# Shaping a minibinder for a Kangiella DUF2059 protein

Methionine is the signature residue of this site. Its flexible, oily side chain recurs across the mostly helical surface of the target, a DUF2059 domain-containing protein from Kangiella. The binder is a 65-residue miniprotein with three helices.

Target: MKLTQSLALFFFVILGSSASLANDQGQSNDAHTQAIIDILDAIDTPNITRRAMMNSFAQDTSGDISDEFANCVNQNLTDDMLYEMFIPVYRTNLDQNTTANLAEFFQTETGKKFGIIVRIQTGEDLPMPNMTAEDMRVYTQYENDILSLGNDQLVADAEAAGMQMGMQLGLDCADSL

Starting binder: VLRAFFRKLWSFFTDNGDDDLFRAMRRRFRDLEDRLDRALDSNDGLDDDEKRALFRRILDFVRRL

Predicted complex (target, then binder):
């Protein structure tokens, strides 16, 4: 069954889930949400995600994805949409103190080096930072906050947000094809 | 987090694309491992224990994020 036909049939179910995420009152200008935005900005999350998507379309050999659909997804995948999807995932799973500490970490010289390494991993052409013993000391100060980024519920909620985004893009782009 | 999000997003668009995506992600991560290992190995300001600890922690950080 083609993706576009399946998306049309799921419209009512998806609206219920999207409304729940869109109604998260914590997405506004509070300190918890701002710390999450600072984390996402430190590693350039919206651009990384968009690059990964466009590279996958360019490398796709399945034949399931038309150029028209890929172009529509590229036009509709906005920074605001990505923040709206990622903010609730972090906010639900990391408390305010943890997000504040992580945002603080990314402002240190060590945290900026770690952010560059994430950008290198996602395809940005940057030199590898020079690591020092001080970087180990600083990392250790934030280690518990960093380890919380791997908790199982956060990963599960990230997977659900990815599924929701895929369904939303499919619905948005099915009508334009 | 980002890997988990993107994997599910992409799987919605294609039946067969997941294997190619995972292979490409694994290759990119292996390239990062090699670059980081060389950068740490050439660092005269770190002893072997520090090099090993940073290598492991940086890669674990990238996997978590």
């Amino acid at each position: 069954m083609k993706l576009t036909q399946s998306l049309a049939l799921f419209f009512f179910v998806i609206l219920g889930s999207s409304a729940s995420l869109a109604n998260d009152q914590g997405q506004s200008n509070d300190a918890h949400t701002q710390a999450i935005i600072d984390i996402l900005d430190a590693i350039d999350t919206p651009n990384i995600t968009r690059r990964a998507m466009m590279n996958s379309f360019a490398q796709d050999t399945s034949g399931d994805i038309s150029d028209e659909f890929a172009n529509c997804v590229n036009q509709n995948l906005t920074d605001d949409m990505l923040y709206e999807m990622f903010i609730p995932v972090y906010r639900t799973n990391l408390d305010q103190n943890t997000t504040a500490n992580l945002a603080e970490f990314f402002q240190t010289e060590t945290g900026k080096k770690f952010g560059i390494i994430v950008r290198i991993q996602t395809g940005e052409d940057l030199p590898m930072p020079n690591m020092t013993a001080e970087d180990m000391r600083v990392y250790t100060q934030y280690e518990n906050d960093i380890l919380s980024l791997g908790n199982d519920q956060l990963v599960a909620d990230a997977e659900a947000a990815g599924m929701q985004m895929g369904m939303q893009l499919g619905l948005d782009c099915a009508d334009s094809l | 987090v980002l890997r988990a999000f993107f994997r599910k997003l992409w799987s919605f668009f294609t039946d067969n694309g997941d294997d190619d995506l995972f292979r490409a992600m694994r290759r990119r991560f292996r390239d990062l491992e090699d670059r980081l290992d060389r950068a740490l190995d050439s660092n005269d300001g770190l002893d072997d224990d520090e090099k090993r600890a940073l290598f492991r922690r940086i890669l674990d950080f990238v996997r978590r994020l």

All structures and outcomes here are computed from models of the interface, not measured. Each variant is compared with the parent sequence, the best design so far. Swaps always name binder residues.

## V1M and L65E

At the binder's ends, V1 rests on target Y90 and L154, and L65 on target I43 and V118. The pair is predicted to weaken binding sharply, leaving no reliable pose. Glutamate seems ill suited to those nonpolar neighbors, but the swaps cannot be separated here.

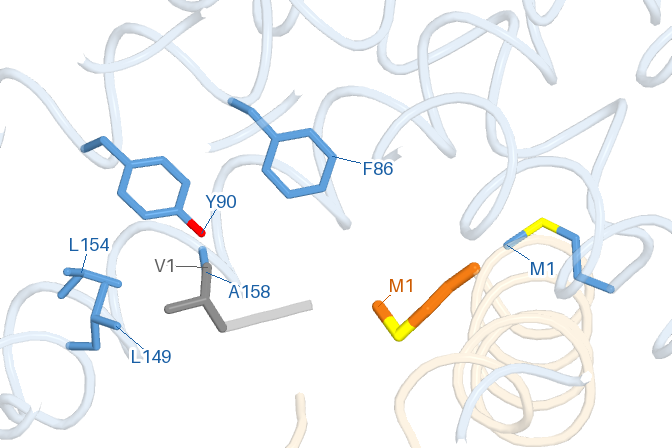
V1M near target F86, Y90 and L154, with the old side chain gray, the new one orange and target residues blue. Dashes in these pictures mark polar contacts in a single prediction; the description keeps to bonds found in a majority of the models.

## D20N and L36F

In helix 2, D20 hydrogen-bonds to target T61, and L36 lies against target M128. Predicted binding weakens greatly. The model cannot place the binder with confidence, so the lost charge and the added ring both remain suspects.

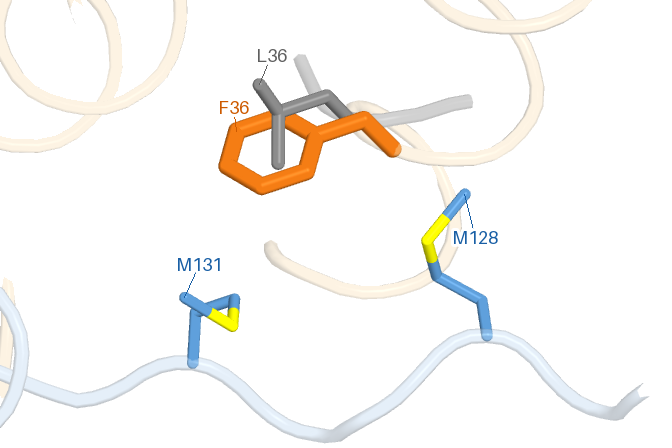
L36F beside target M128 and M131.

## L9Y, R35H, L40I and I58V

L9 meets target M53, G162 and M165, while R35 touches target I120 and hydrogen-bonds to the L126 backbone. L40 and I58 share target M131, with I58 also reaching F114 and I117. These swaps are predicted to weaken binding severely. No dependable pose emerges, and no single swap can be blamed.

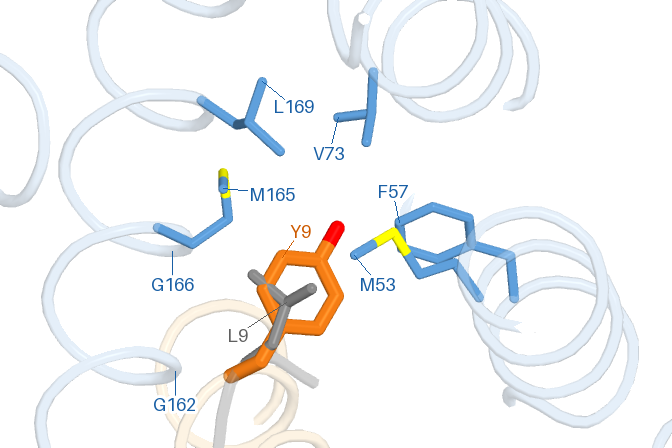
L9Y among target M53, G162 and M165.

## R28L

R28, in helix 2, lies along target Q121 and T122. This swap alone is predicted to weaken binding greatly, and the pose becomes uncertain. Arginine's long reach and charged tip may suit these polar neighbors better than leucine does.

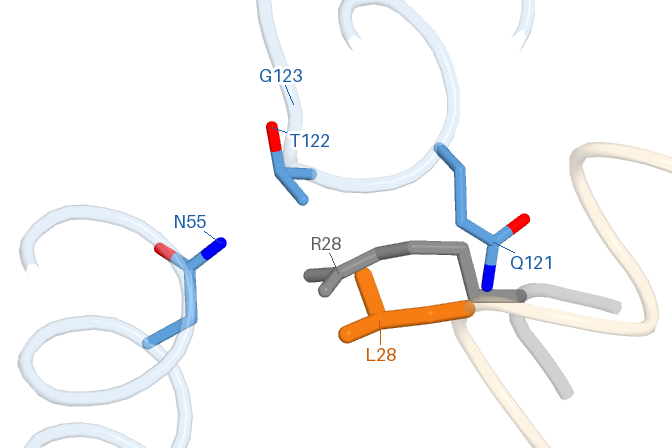
R28L near target Q121 and T122.

## W10H

W10, in helix 1, spreads across target M53, S56, F57, D60 and I65. With histidine, predicted binding is far weaker. The pose shifts, and H10 keeps target I65 and hydrogen-bonds to S56. That bond probably cannot replace tryptophan's broad nonpolar face.

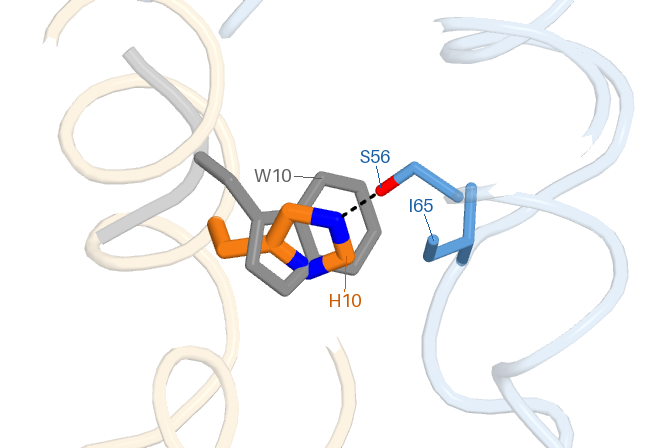
W10H beside target S56 and I65.

## F5L

F5, also in helix 1, nestles among target L82, F86, A158, A161, G162 and M165. Leucine is predicted to weaken binding. It retains only target G162 and M165, while binder W10 and F13 lose touch with target M53. The ring seems to fill this pocket and steady the helix.

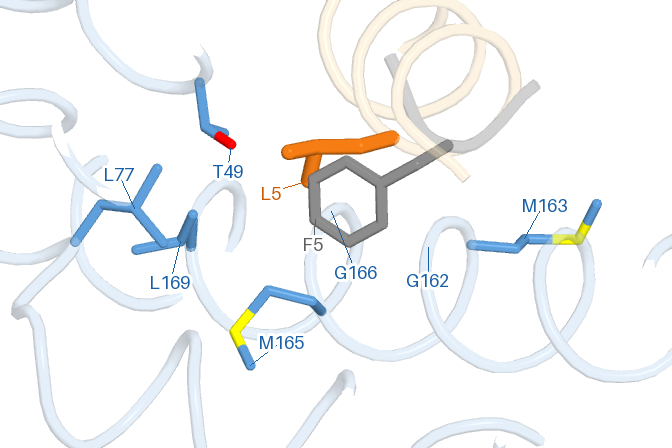
F5L near target G162 and M165.

## A39F

A39, in helix 2, sits against target M128. The expected result is much weaker binding, with no trustworthy pose. A large ring may not fit here without rearranging the interface.

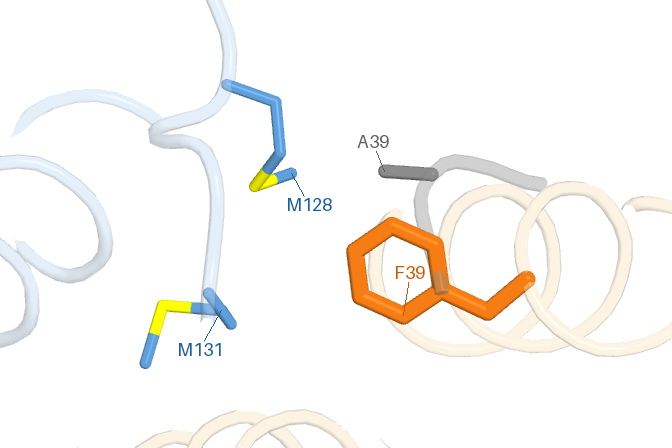
A39F beside target M128 and M131.

## T14S and F29R

Loop residue T14 grazes target D60, S62, D64 and I65, and F29 brushes target Q121. Together the swaps are predicted to weaken binding drastically, and the binder finds no convincing placement. Such light contacts do not explain the loss; the binder's own fold may suffer.

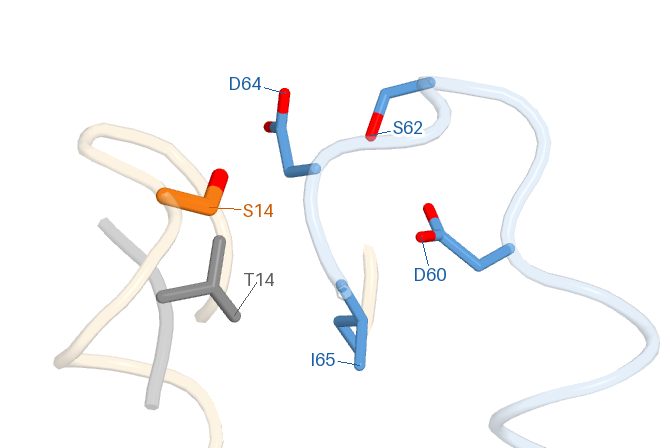
T14S near target D60, S62, D64 and I65.

## R64I

R64, in helix 3, contacts target L147, L149 and G150 and hydrogen-bonds to the L147 backbone. Isoleucine is predicted to strengthen binding. It keeps those neighbors without the hydrogen bond, suggesting that this leucine-lined patch prefers a nonpolar partner. R64I joins the parent sequence.

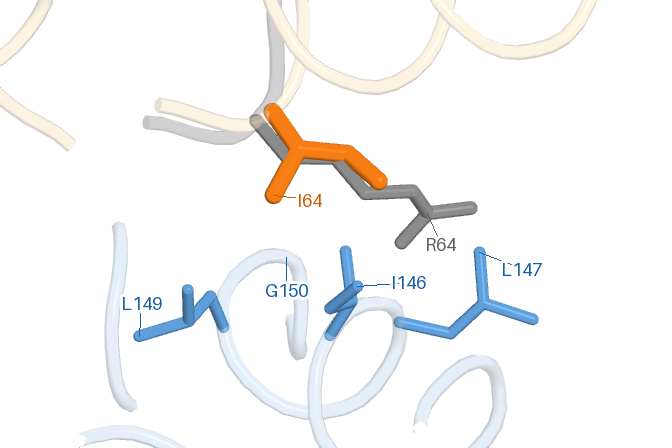
R64I against target L147, L149 and G150.

## F5H, L9I, R35L and L40F

F5 fills its pocket by target F86, and L9 adjoins target M53 and M165. R35 bonds to the target's L126 backbone, and L40 touches target M131. Modelled binding is far weaker, with no credible pose. A polar ring in the oily F5 pocket is one plausible cause among several.

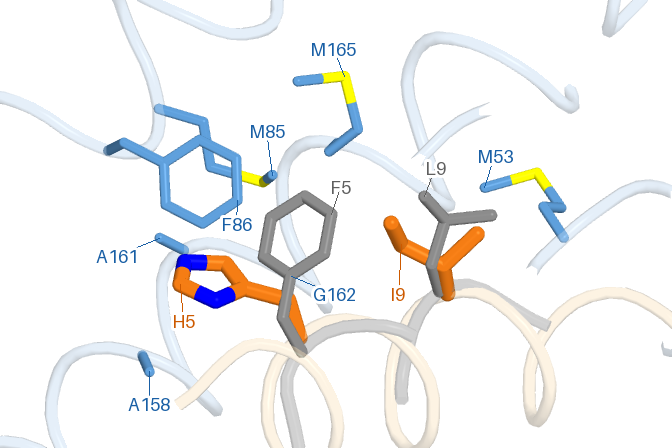
F5H and L9I near target M53, F86 and M165.

## A24S and I64V

A24 skims target Q59, and I64 covers target L147, L149 and G150. Predicted binding is essentially unchanged. S24 gains a hydrogen bond to target Q59 while V64 loses target L147; the effects may cancel, or both be small. The parent sequence stays.

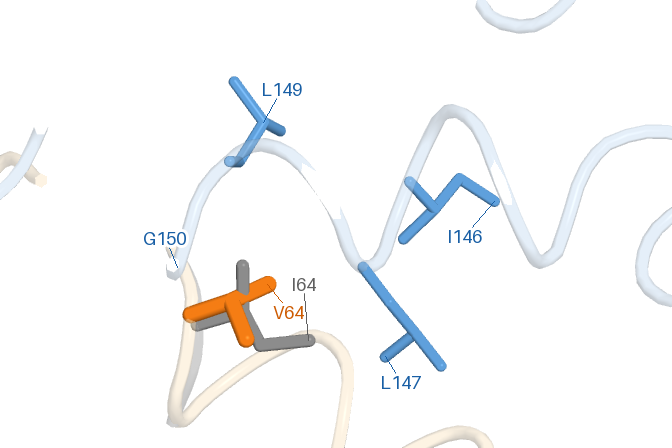
I64V beside target L147, L149 and G150.

## L36M and I58V

L36 leans on target M128, and I58 on target F114, I117 and M131. The combination is predicted to weaken binding substantially. M36 spreads to target I117 and M131, but V58 and binder L40 lose M131, and binder A39 loses target M128. New contacts may come at the expense of neighboring ones.

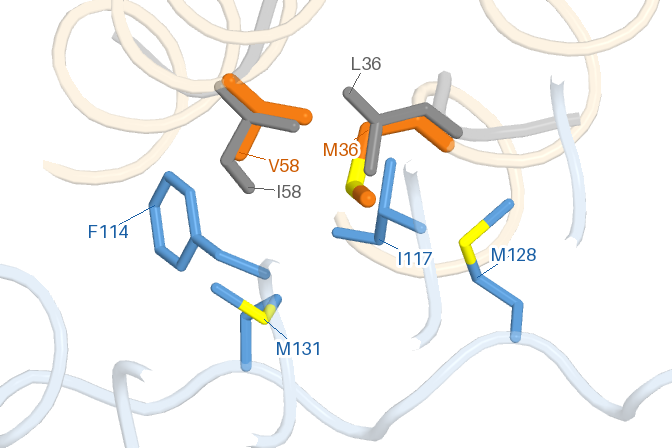
I58V and L36M among target F114, I117, M128 and M131.

## F6H, L9M, F12G and F13L

Along helix 1, F6 touches target A52, M53 and S56, and L9 target M53, G162, M165 and G166. F12 covers target M163, G166 and M167, and F13 target M53, F57, F69, V73 and L169. This set is predicted to strengthen binding.

H6 hydrogen-bonds to target S56 and the A52 backbone, M9 adds target L77, L13 adds target G166, and G12 makes little contact. Less bulk may let the helix seat better, though no swap earns individual credit. All are carried forward.

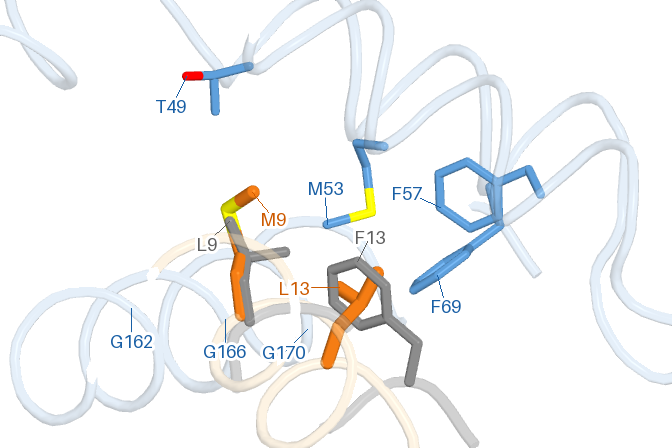
F13L and L9M near target M53, F57, F69 and G166.

## L65E

The binder's terminal L65 still rests on target I43 and V118. On its own, glutamate is predicted to weaken binding greatly. E65 finds no stable partner, and binder D20 loses its bonds to target T61. The nonpolar patch probably disfavors a charge, which could also account for the V1M and L65E result.

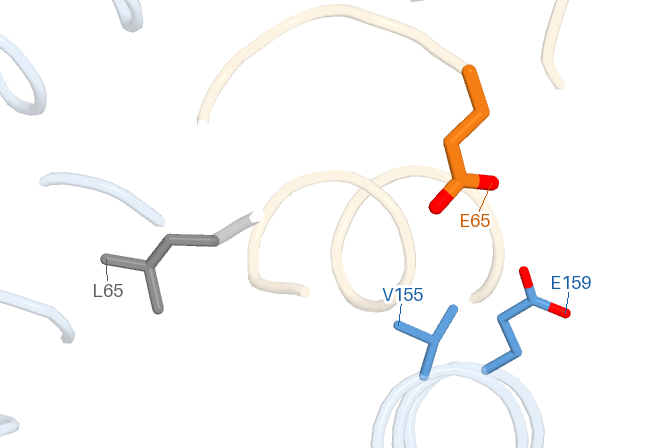
L65E with target V155 and E159.

## L21F and L65V

L21, in helix 2, only grazes target S56, while L65 meets target I43 and V118. Stronger binding is predicted. F21 remains marginal, V65 keeps only target V118, and binder H6 now hydrogen-bonds to target T49. Valine preserves the nonpolar tip, but these contacts do not clearly explain the gain. Both swaps enter the parent sequence.

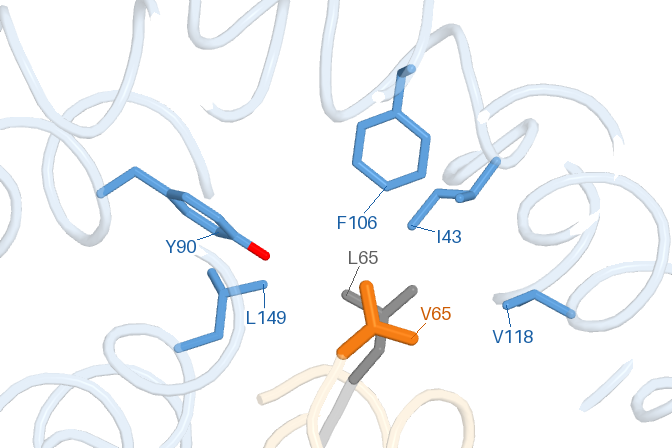
L65V near target I43 and V118.

## G12V, R35L, A39F and F61I

G12 lies lightly by target G166, R35 bonds to the target's L126 backbone, and A39 touches target M128. F61, in helix 3, sits among target F105, F106, F114, V118, Y139 and I146. The swaps are predicted to weaken binding markedly.

The pose shifts. V12, L35 and F39 find new partners, but I61 keeps only target F106 and V118. Leaving the aromatic pocket underfilled may be costly, although A39F already fares poorly alone.

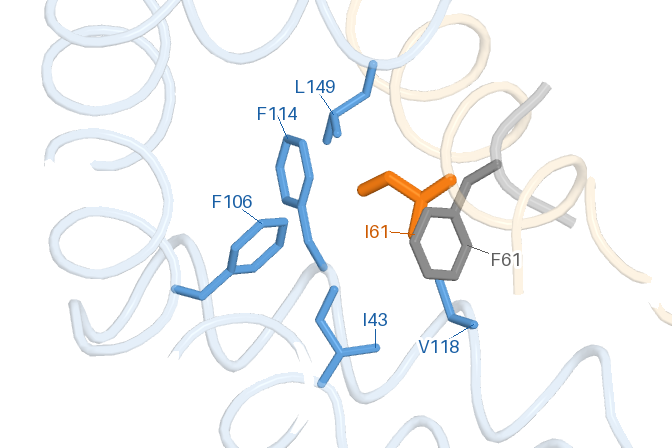
F61I near target F106, F114 and V118.

## V1E, D20L, R27Q and R35M

V1 contacts target Y90, L149 and L154. D20 lies against target Q59 and the like-charged D60, R27 brushes Q59, and R35 bonds to the target's L126 backbone. Computed binding weakens steeply.

E1 hydrogen-bonds to target Y90, L20 removes the repulsion, and Q27 loses contact. M35 trades the backbone bond for target I120 and M128. That lost bond, or a charge beside target L154, may outweigh the gains.

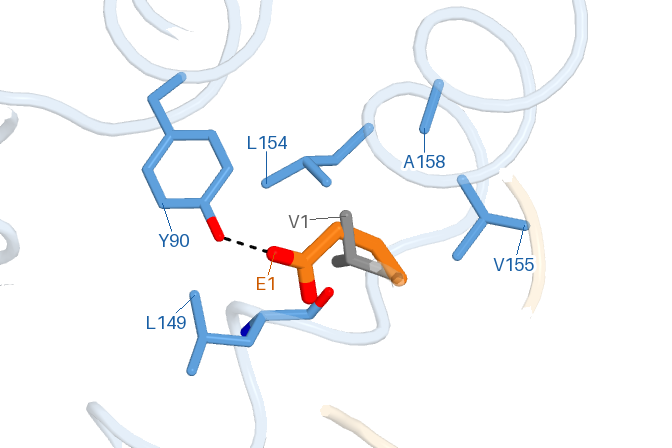
V1E near target Y90, L154 and A158.

## What this target wants from a binder

The best design carries F6H, L9M, F12G, F13L, L21F, R64I and L65V. It is predicted to bind far more strongly than the start, with a confidently modelled interface.

Final binder: VLRAFHRKMWSGLTDNGDDDFFRAMRRRFRDLEDRLDRALDSNDGLDDDEKRALFRRILDFVRIV

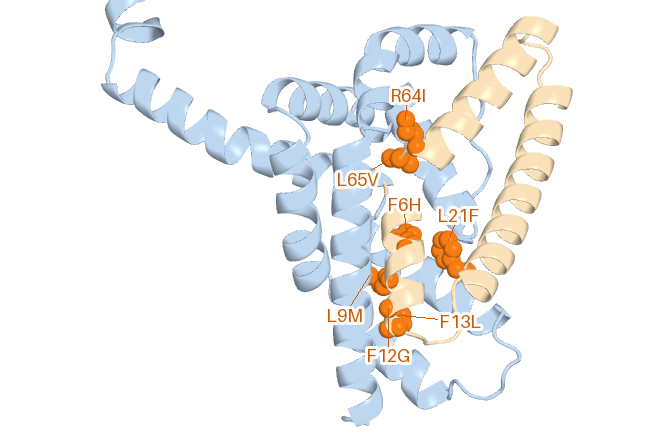
The final complex, with the target pale blue, the binder pale orange and side chains that differ from the start as orange spheres.

In helix 1, the predictions favor large aromatics at F5, by target F86 and M165, and at W10, by target F57 and I65. Around them, a polar H6, flexible M9, tiny G12 and aliphatic L13 are favored as a set.

In helix 2, they favor a long, polar R28 by target Q121 and a small A39 against target M128. Keeping R35 for its backbone bond, I58 against target M131 and F61 in the aromatic pocket also looks prudent, though these change only alongside other swaps. At the C-terminus, they favor aliphatic side chains at binder positions 64 and 65, facing target L149 and V118.

The predictions argue against shrinking the aromatic anchors, crowding target M128, or giving the terminal residue an acidic side chain. Extra contacts and hydrogen bonds count for little when the surrounding packing gives way.